# Redesigning a minibinder against an aphid CUB domain-containing protein

Target, a CUB domain-containing protein from Aphididae: MIFLYKKIYFIKIVIIFFNFYSNSMQLNFKWPESHIQLTPCHSTYTILSGNYVLDYDSKVTGNYHKDCTFLVEGPPGTQMQLNATISILNKTNKDECMDWIKLYDFYSNTTLVPLGEYCESKNLTNLLTFSNIMYIVINISPDDLFQLSIIT

Starting binder: MKREKEKVELNGVEADLEIEEYDDGSFNFFLSREASSNEEAKEVAERLIEGFVEYVRENYVEEKGIRELTLPQEQFYEDGDGVVVDLRFEASP

The predicted pose of the binder on its target:
């Protein structure tokens, strides 16, 4: 009777250690790549803590002269530090923006707060959001580019 | 690079899985599933993530030598009356 119980107990311990060892040694987790292609239009992205680069190209989305929107949500209780490269090559000769990019923050989770509106090539540095959410509205030509760096 | 597509059931949720295998033995995985609302989409994403981790352990660790898997990149977008959940994972030896 003692030999049978000890044998069964030993077998259970070996099985437990084997399963634990196999699981803990087989697969490690890491952060995803920090580079995101913004497509399709009207997507929501959930990002982790870290540094991210978001790229928009009209040729990839197939969106020409229509509003293309993106929502980017970082970890709850965080803010975003933004840098951007905006390349807008076609500028109207009149008081009308044909190609433009608009960036928004949120206040109280319901109210959009303008961060900036851009009709020309520009580099943005060290914009800080109040919230962990930003909203991007893009209407640019195929030769134009938008790249956004986010630190959460 | 080799590309395969299949349907899978992960943690009780059906999804479309696209698999990209690269010459260095690394993989990209793309899961896609329609949901009926934003609330359901988040629940489905959580279930798919848990199920997909086990799917990789069962099918890719020993047989393909995979040792690393990224946390998911999550993307949601409207399609018709529903919401599409897209999940991307990267895996390497």
């Amino acid at each position: 009777m003692i030999f049978l119980y000890k044998k069964i107990y030993f077998i259970k311990i070996v099985i437990i250690f084997f399963n634990f060892y196999s699981n803990s040694m087989q697969l490690n987790f890491k952060w995803p790549e920090s580079h995101i292609q913004l497509t399709p239009c009207h997507s929501t992205y959930t990002i982790l803590s870290g540094n991210y680069v978001l790229d928009y190209d009209s040729k990839v989305t197939g969106n020409y002269h229509k509003d293309c929107t993106f929502l980017v949500e970082g970890p709850p209780g965080t803010q975003m530090q933004l840098n951007a490269t905006i390349s807008i090559l076609n500028k109207t000769n009149k008081d009308e923006c044909m190609d433009w990019i608009k960036l928004y923050d949120f206040y109280s989770n319901t109210t959009l707060v303008p961060l900036g509106e851009y009709c020309e090539s520009k580099n943005l540095t060290n914009l800080l959001t109040f919230s962990n959410i930003m909203y991007i509205v893009i209407n640019i030509s195929p030769d134009d580019l938008f790249q956004l760096s986010i630190i959460t | 690079m080799k590309r395969e597509k299949e349907k899978v059931e992960l943690n009780g949720v059906e999804a479309d899985l696209e698999i990209e295998e690269y010459d260095d033995g690394s993989f990209n995985f793309f899961l896609s599933r329609e949901a009926s609302s934003n609330e359901e989409a988040k629940e489905v994403a959580e279930r798919l993530i848990e199920g997909f981790v086990e799917y990789v352990r069962e099918n890719y660790v020993e047989e393909k030598g995979i040792r690393e898997l990224t946390l998911p990149q999550e993307q949601f977008y409207e399609d018709g009356d529903g919401v599409v959940v897209d999940l991307r994972f990267e895996a390497s030896p």

Every structure and every effect described here is computed from modelled interfaces; none was measured in an experiment.

## Step 1: Glu90→Gln

What happens when the binder's Glu90, on strand 6, becomes Gln in the starting design?

Result: the edit is strongly disfavored by the calculation, so the starting design remains the running best. Glu90 rests against the target's Glu33, a neighbor of like charge. Gln is similar in size and uncharged, so relief might be expected. The contacts do not explain the drop, and the model gives no dependable placement for Gln90.

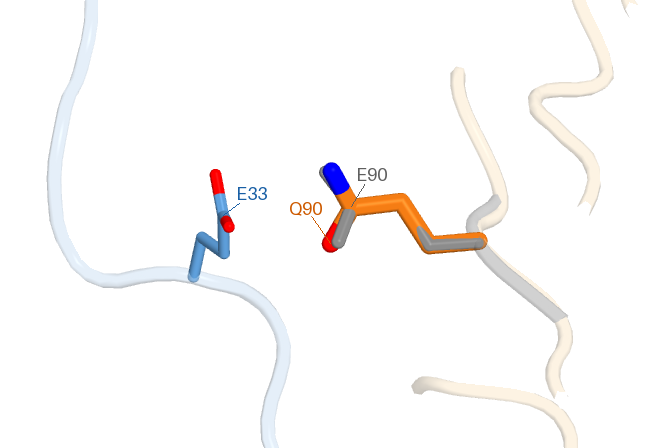
Binder edit Glu90→Gln near target Glu33, with the old side chain gray, the new one orange and the target residue blue. These views use one predicted model apiece and draw its polar contacts as dashes; the text counts only contacts that most of the models share.

## Step 2: Tyr77→Leu

Does the binder's Tyr77, on strand 5, tolerate replacement by Leu?

Result: predicted affinity falls sharply, and the starting design stays in place. Tyr77 lies against the target's Pro40 and Ser43. Leu is also bulky but has neither an aromatic ring nor a hydroxyl, and losing these may weaken that contact. No trustworthy pose shows what Leu77 touches instead.

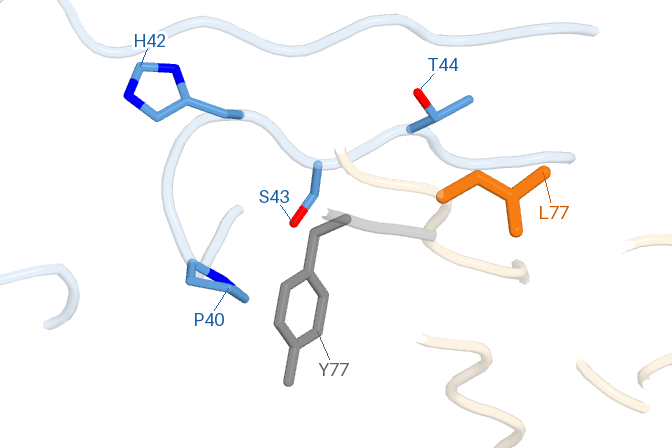
Binder edit Tyr77→Leu, with target residues Pro40, His42, Ser43 and Thr44.

## Step 3: Gln73→Ile + Gln75→Ala

How does strand 5 fare when two of its Gln residues become nonpolar together?

Result: the pair ranks far worse and is dropped. In the running best, the side chain of Gln73 hydrogen-bonds to the backbone of the target's Glu33 and touches Pro32. Gln75 hydrogen-bonds to the backbone of Thr39 and to Ser43 and Tyr45. Neither Ile nor Ala has a side chain that can hydrogen-bond, which probably costs the design, but the two edits cannot be judged separately.

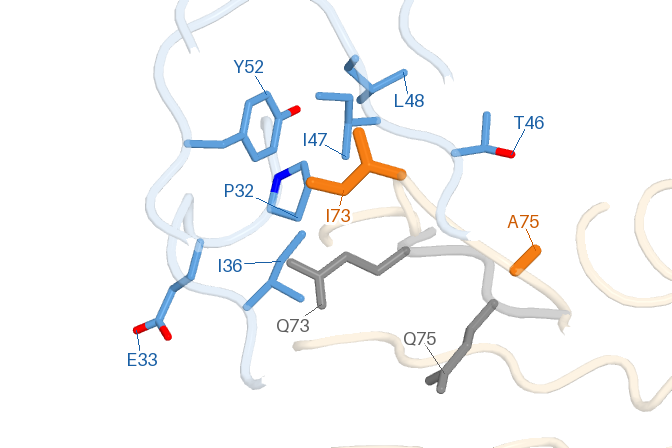
Binder edits Gln73→Ile and Gln75→Ala, with target residues Pro32, Glu33, Ile36, Thr46, Ile47, Leu48 and Tyr52.

## Step 4: Gln75→Ala + Phe76→Leu

What if Gln75→Ala is paired instead with Phe76→Leu, the next residue along strand 5?

Result: this is expected to be a much weaker binder, and the starting design is kept. Ala75 again gives up the side-chain hydrogen bonds to Thr39, Ser43 and Tyr45, a likely part of the cost. Phe76 meets the target's Thr44 through a backbone-to-backbone hydrogen bond, which does not depend directly on its side chain, so the effect of Leu76 is unclear.

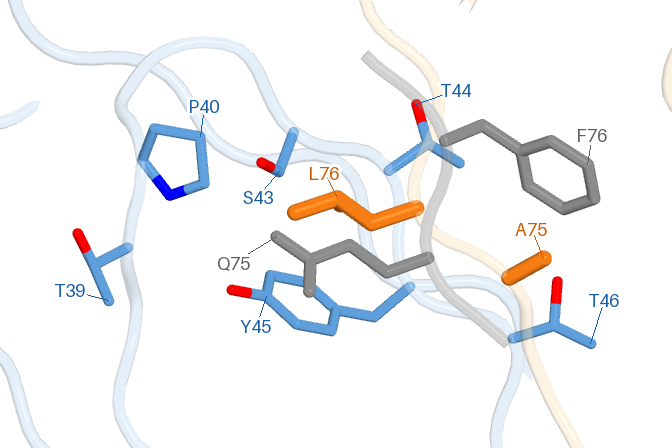
Binder edits Gln75→Ala and Phe76→Leu, with target residues Thr39, Pro40, Ser43, Thr44, Tyr45 and Thr46.

## Step 5: Arg67→Phe + Leu71→Gln

Can strand 4 take Phe at position 67 while the loop after it takes Gln at 71?

Result: the calculation strongly disfavors the double edit, and the running best does not change. Arg67 pairs with the target's Asn28 backbone to backbone. Leu71 does the same with Lys30, and its side chain also covers Trp31 and Leu48. Polar Gln is probably a poorer partner for those nonpolar surfaces, though Phe67 may share the blame.

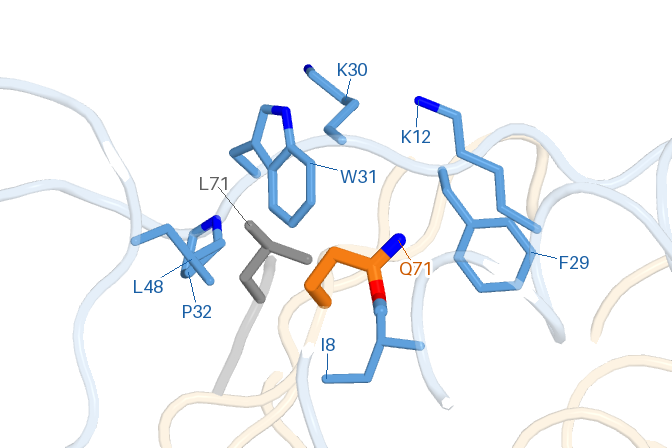
Binder edit Leu71→Gln, with target residues Ile8, Lys12, Phe29, Lys30, Trp31, Pro32 and Leu48.

## Step 6: Glu46→Leu + Leu71→Pro

What do Leu at position 46, on helix 1, and Pro at loop position 71 do together?

Result: the pair ranks better and becomes the running best. Glu46 had no steady partner on the target; Leu46 settles against Tyr9 and Lys12. Pro71 gives up the backbone hydrogen bond to Lys30 and the contact with Trp31, but keeps Leu48 and adds Phe29 and Pro32. The whole pose shifts: the binder's Lys42 reaches Tyr9 and its Ile49 reaches Ile13 and Phe17, while Glu68 loses its salt bridge to Lys30. Greater nonpolar contact may explain the gain, which cannot be divided between the edits.

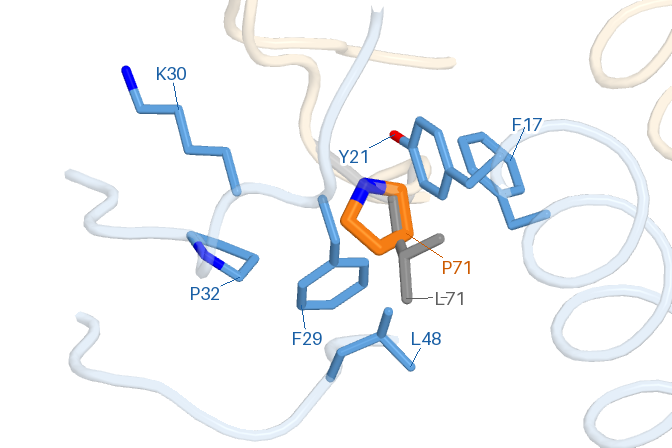
Binder edit Leu71→Pro, with the old binder laid onto the new pose and target residues Phe17, Tyr21, Phe29, Lys30, Pro32 and Leu48.

## Step 7: Val56→Phe + Leu69→Gln

In the shifted pose, how do Phe at helix position 56 and Gln at strand 4 position 69 perform?

Result: predicted affinity drops a long way, and the step 6 design is retained. Val56 touches the target's Leu27. Leu69 lies against Phe17, and its backbone hydrogen-bonds with Tyr21, Asn28 and Lys30. Polar Gln is likely a poor match for Phe17, but the larger Phe56 could also be at fault.

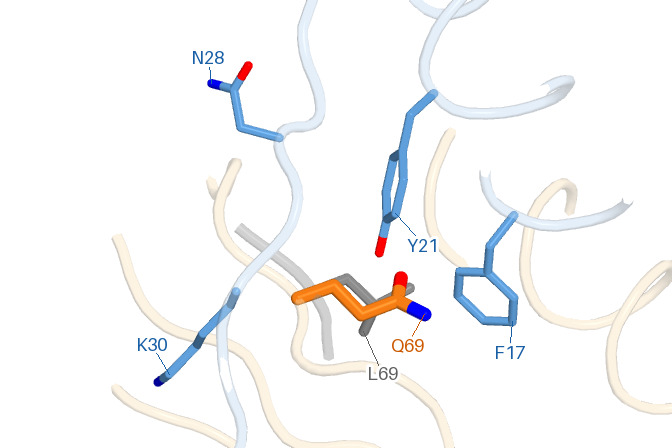
Binder edit Leu69→Gln, with target residues Phe17, Tyr21, Asn28 and Lys30.

## Step 8: Val53→Ala

Is a smaller side chain acceptable at position 53, on helix 1?

Result: the edit ranks far worse on its own and is not carried forward. Val53 packs between the target's Phe17 and Phe20. Ala is smaller and offers less nonpolar surface to those rings, a plausible reason for the fall, although no reliable pose confirms it.

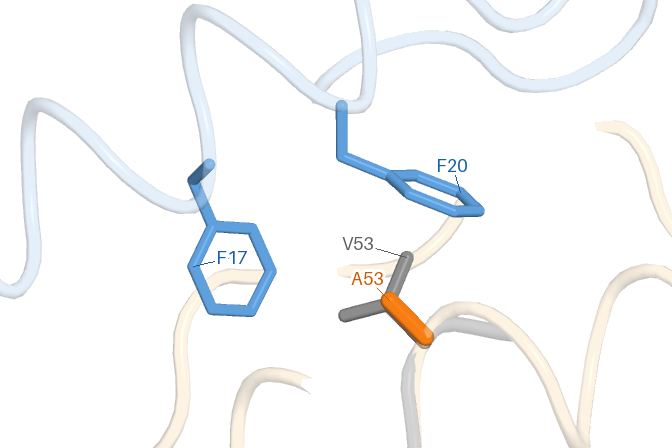
Binder edit Val53→Ala, with target residues Phe17 and Phe20.

## Step 9: Val53→Tyr + Leu69→Phe

Would larger, aromatic side chains do better at positions 53 and 69?

Result: no; this is expected to be a far weaker binder, and the step 6 design stands. Val53 still faces Phe17 and Phe20, and Leu69 also contacts Phe17. Both replacements are aromatic but much bulkier, so crowding is one possible explanation. The model does not place them confidently enough to test it.

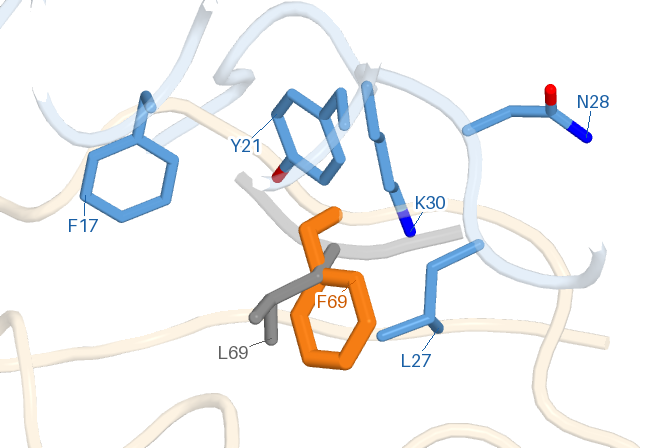
Binder edit Leu69→Phe, with target residues Phe17, Tyr21, Leu27, Asn28 and Lys30.

## Step 10: Gln73→Leu

What does a nonpolar Leu do at position 73, on strand 5, when it is the only edit?

Result: it is favored by the calculation and joins the running best. In the shifted pose, Gln73 hydrogen-bonds to the target's Ser34. Leu73 gives up that bond and packs against Ile36 instead. Matching a nonpolar side chain to a nonpolar neighbor probably outweighs the lost hydrogen bond here.

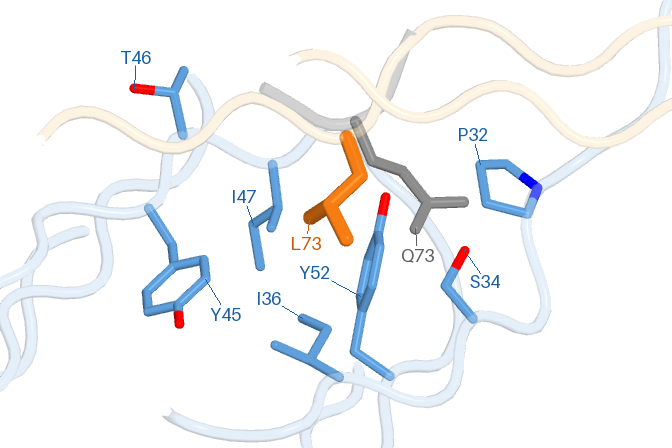
Binder edit Gln73→Leu, with target residues Pro32, Ser34, Ile36, Tyr45, Thr46, Ile47 and Tyr52.

## Step 11: Arg57→Tyr + Val61→Trp

Can the end of helix 1 and the loop beyond it carry two large aromatic residues?

Result: the pair is heavily disfavored, leaving the step 10 design in front. Arg57 lies along the target's Phe20, and Val61 touches Gln26 and Leu27. Trp is far larger than Val and may not fit, but Tyr57 changes too, so the cause stays open.

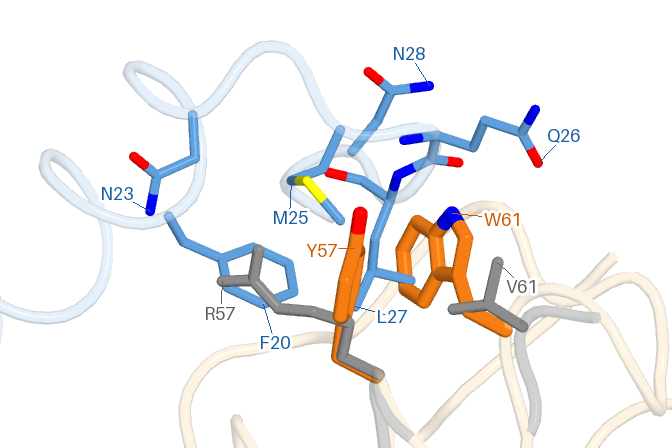
Binder edits Arg57→Tyr and Val61→Trp, with target residues Phe20, Asn23, Met25, Gln26, Leu27 and Asn28.

## Step 12: Arg67→His + Glu74→Trp

How do His on strand 4 and Trp on strand 5 affect the running best?

Result: the double edit ranks far worse and is set aside. Glu74 hydrogen-bonds to the target's Tyr9 and pairs with Thr46 backbone to backbone; Arg67 touches Gln26 and pairs with Asn28 in the same way. Trp is bulky and lacks the carboxylate of Glu, which may disturb the Tyr9 contact. The part played by His67 is unknown.

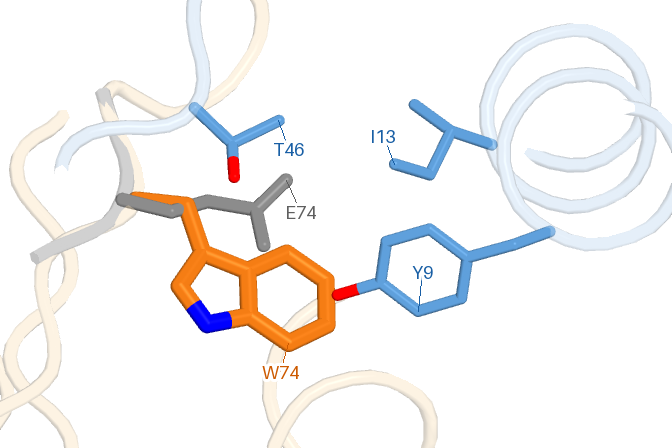
Binder edit Glu74→Trp, with target residues Tyr9, Ile13 and Thr46.

## Step 13: Arg57→Leu + Leu69→Glu

What follows from a nonpolar residue at 57 and an acidic one at 69?

Result: predicted affinity falls steeply, and the step 10 design holds. Arg57 contacts the target's Phe20, while Leu69 bonds through its backbone to Asn28 and Lys30. Putting a charge at a position that has lain beside nonpolar residues is a likely problem. Leu57 cannot be judged from this pair.

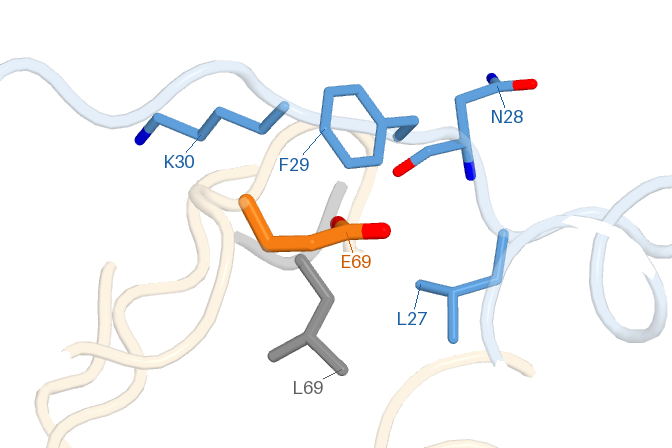
Binder edit Leu69→Glu, with target residues Leu27, Asn28, Phe29 and Lys30.

## Step 14: Val53→Ala + Arg57→Met

Does Ala53 behave differently when Met sits at position 57, one helical turn along?

Result: the pair is expected to be a stronger binder and becomes the running best. Ala53 keeps the target's Phe20 but loses Phe17. Met57 also holds Phe20 and extends to Ser24 and Leu27. Met's long, nonpolar side chain may compensate for the smaller Ala, though Ala53 alone was tried before Leu73 was in place, so the comparison is not exact.

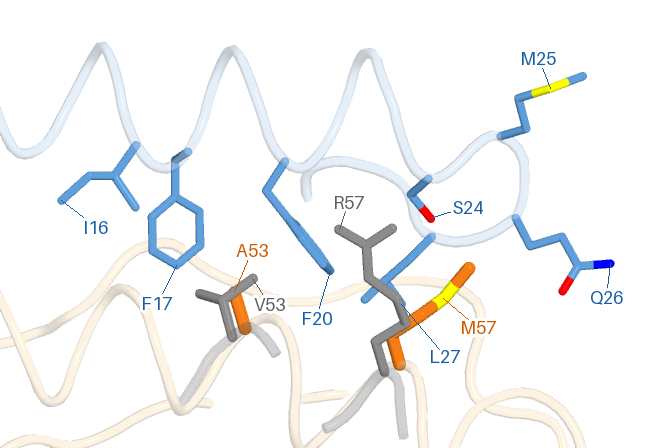
Binder edits Val53→Ala and Arg57→Met, with target residues Ile16, Phe17, Phe20, Ser24, Met25, Gln26 and Leu27.

## Step 15: Lys42→Arg + Arg67→Asn

Does swapping one basic residue for another on helix 1, along with Asn at strand 4 position 67, help?

Result: the design ranks far worse, so the step 14 version is kept. Lys42 contacts the target's Tyr5 and Tyr9, whereas Arg42 moves to Thr46. Asn67 loses the backbone pairing with Asn28. Elsewhere, the binder's Pro72 leaves Ile13 and its Ser92 loses a hydrogen bond to Lys30. These combined losses fit the fall, but neither edit can be singled out.

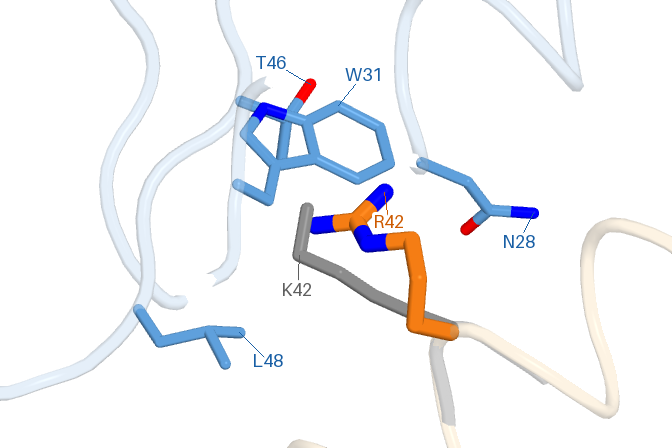
Binder edit Lys42→Arg, with the old binder laid onto the new pose and target residues Asn28, Trp31, Thr46 and Leu48.

## Step 16: Glu90→Gly

What is left at position 90, on strand 6, if the side chain is removed?

Result: the calculation strongly disfavors Gly, and the running best is unchanged. Glu90 now hydrogen-bonds to the target's Ser34. Gly90 has no side chain to do so and keeps no steady contact, which probably accounts for much of the loss.

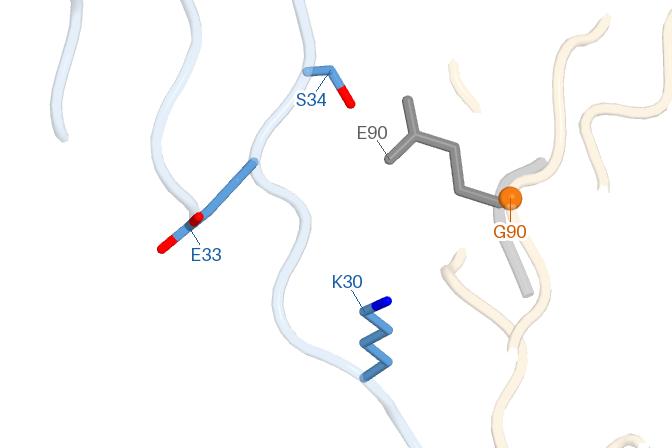
Binder edit Glu90→Gly, with target residues Lys30, Glu33 and Ser34.

## The best design overall

The best design is the step 14 version, which ranks far better than the start. It carries Glu46→Leu, Val53→Ala, Arg57→Met, Leu71→Pro and Gln73→Leu.

Final binder: MKREKEKVELNGVEADLEIEEYDDGSFNFFLSREASSNEEAKEVALRLIEGFAEYVMENYVEEKGIRELTPPLEQFYEDGDGVVVDLRFEASP

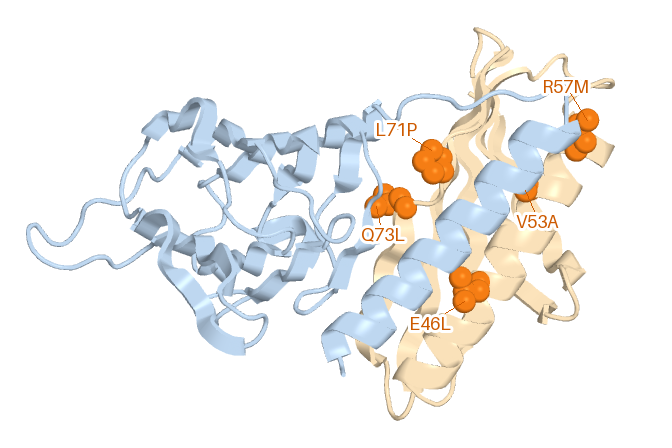
The whole final complex, with the target pale blue, the binder pale orange and the side chains that differ from the start as orange spheres.

## What this target wants from a binder

The predictions favor a nonpolar helix 1 against the target's own helical face. Leu46, Ile49, Ala53 and Met57 cover Tyr9, Ile13, Phe17, Phe20 and Leu27. Position 53 seems sensitive to size: Ala is accepted alongside Met57 but not in the earlier test alone, and Tyr fails in a pair.

On strand 5, Leu73 suits the nonpolar pocket of Ile36, Ile47 and Tyr52, the clearest single gain. Its neighbors need other chemistry: Gln75 for hydrogen bonds, Tyr77 for Pro40 and Ser43, and probably Glu74 for Tyr9. Pro71 fits beside Phe29, Pro32 and Leu48, though it was tested only with Leu46.

Strand 4 pairs with Asn28 and Lys30 through its backbone. Every edit tried at 67 or 69 fails, always with a partner, so keeping Arg67 and Leu69 is the cautious choice. Glu90 is worth keeping too, since Gln and Gly each fail alone.

What to avoid, on these predictions, is trimming the hydrogen-bonding side chains of strand 5, putting polar or charged groups at 69, and adding bulky aromatics at 53, 61 or 74. The evidence for the last two comes only from paired edits.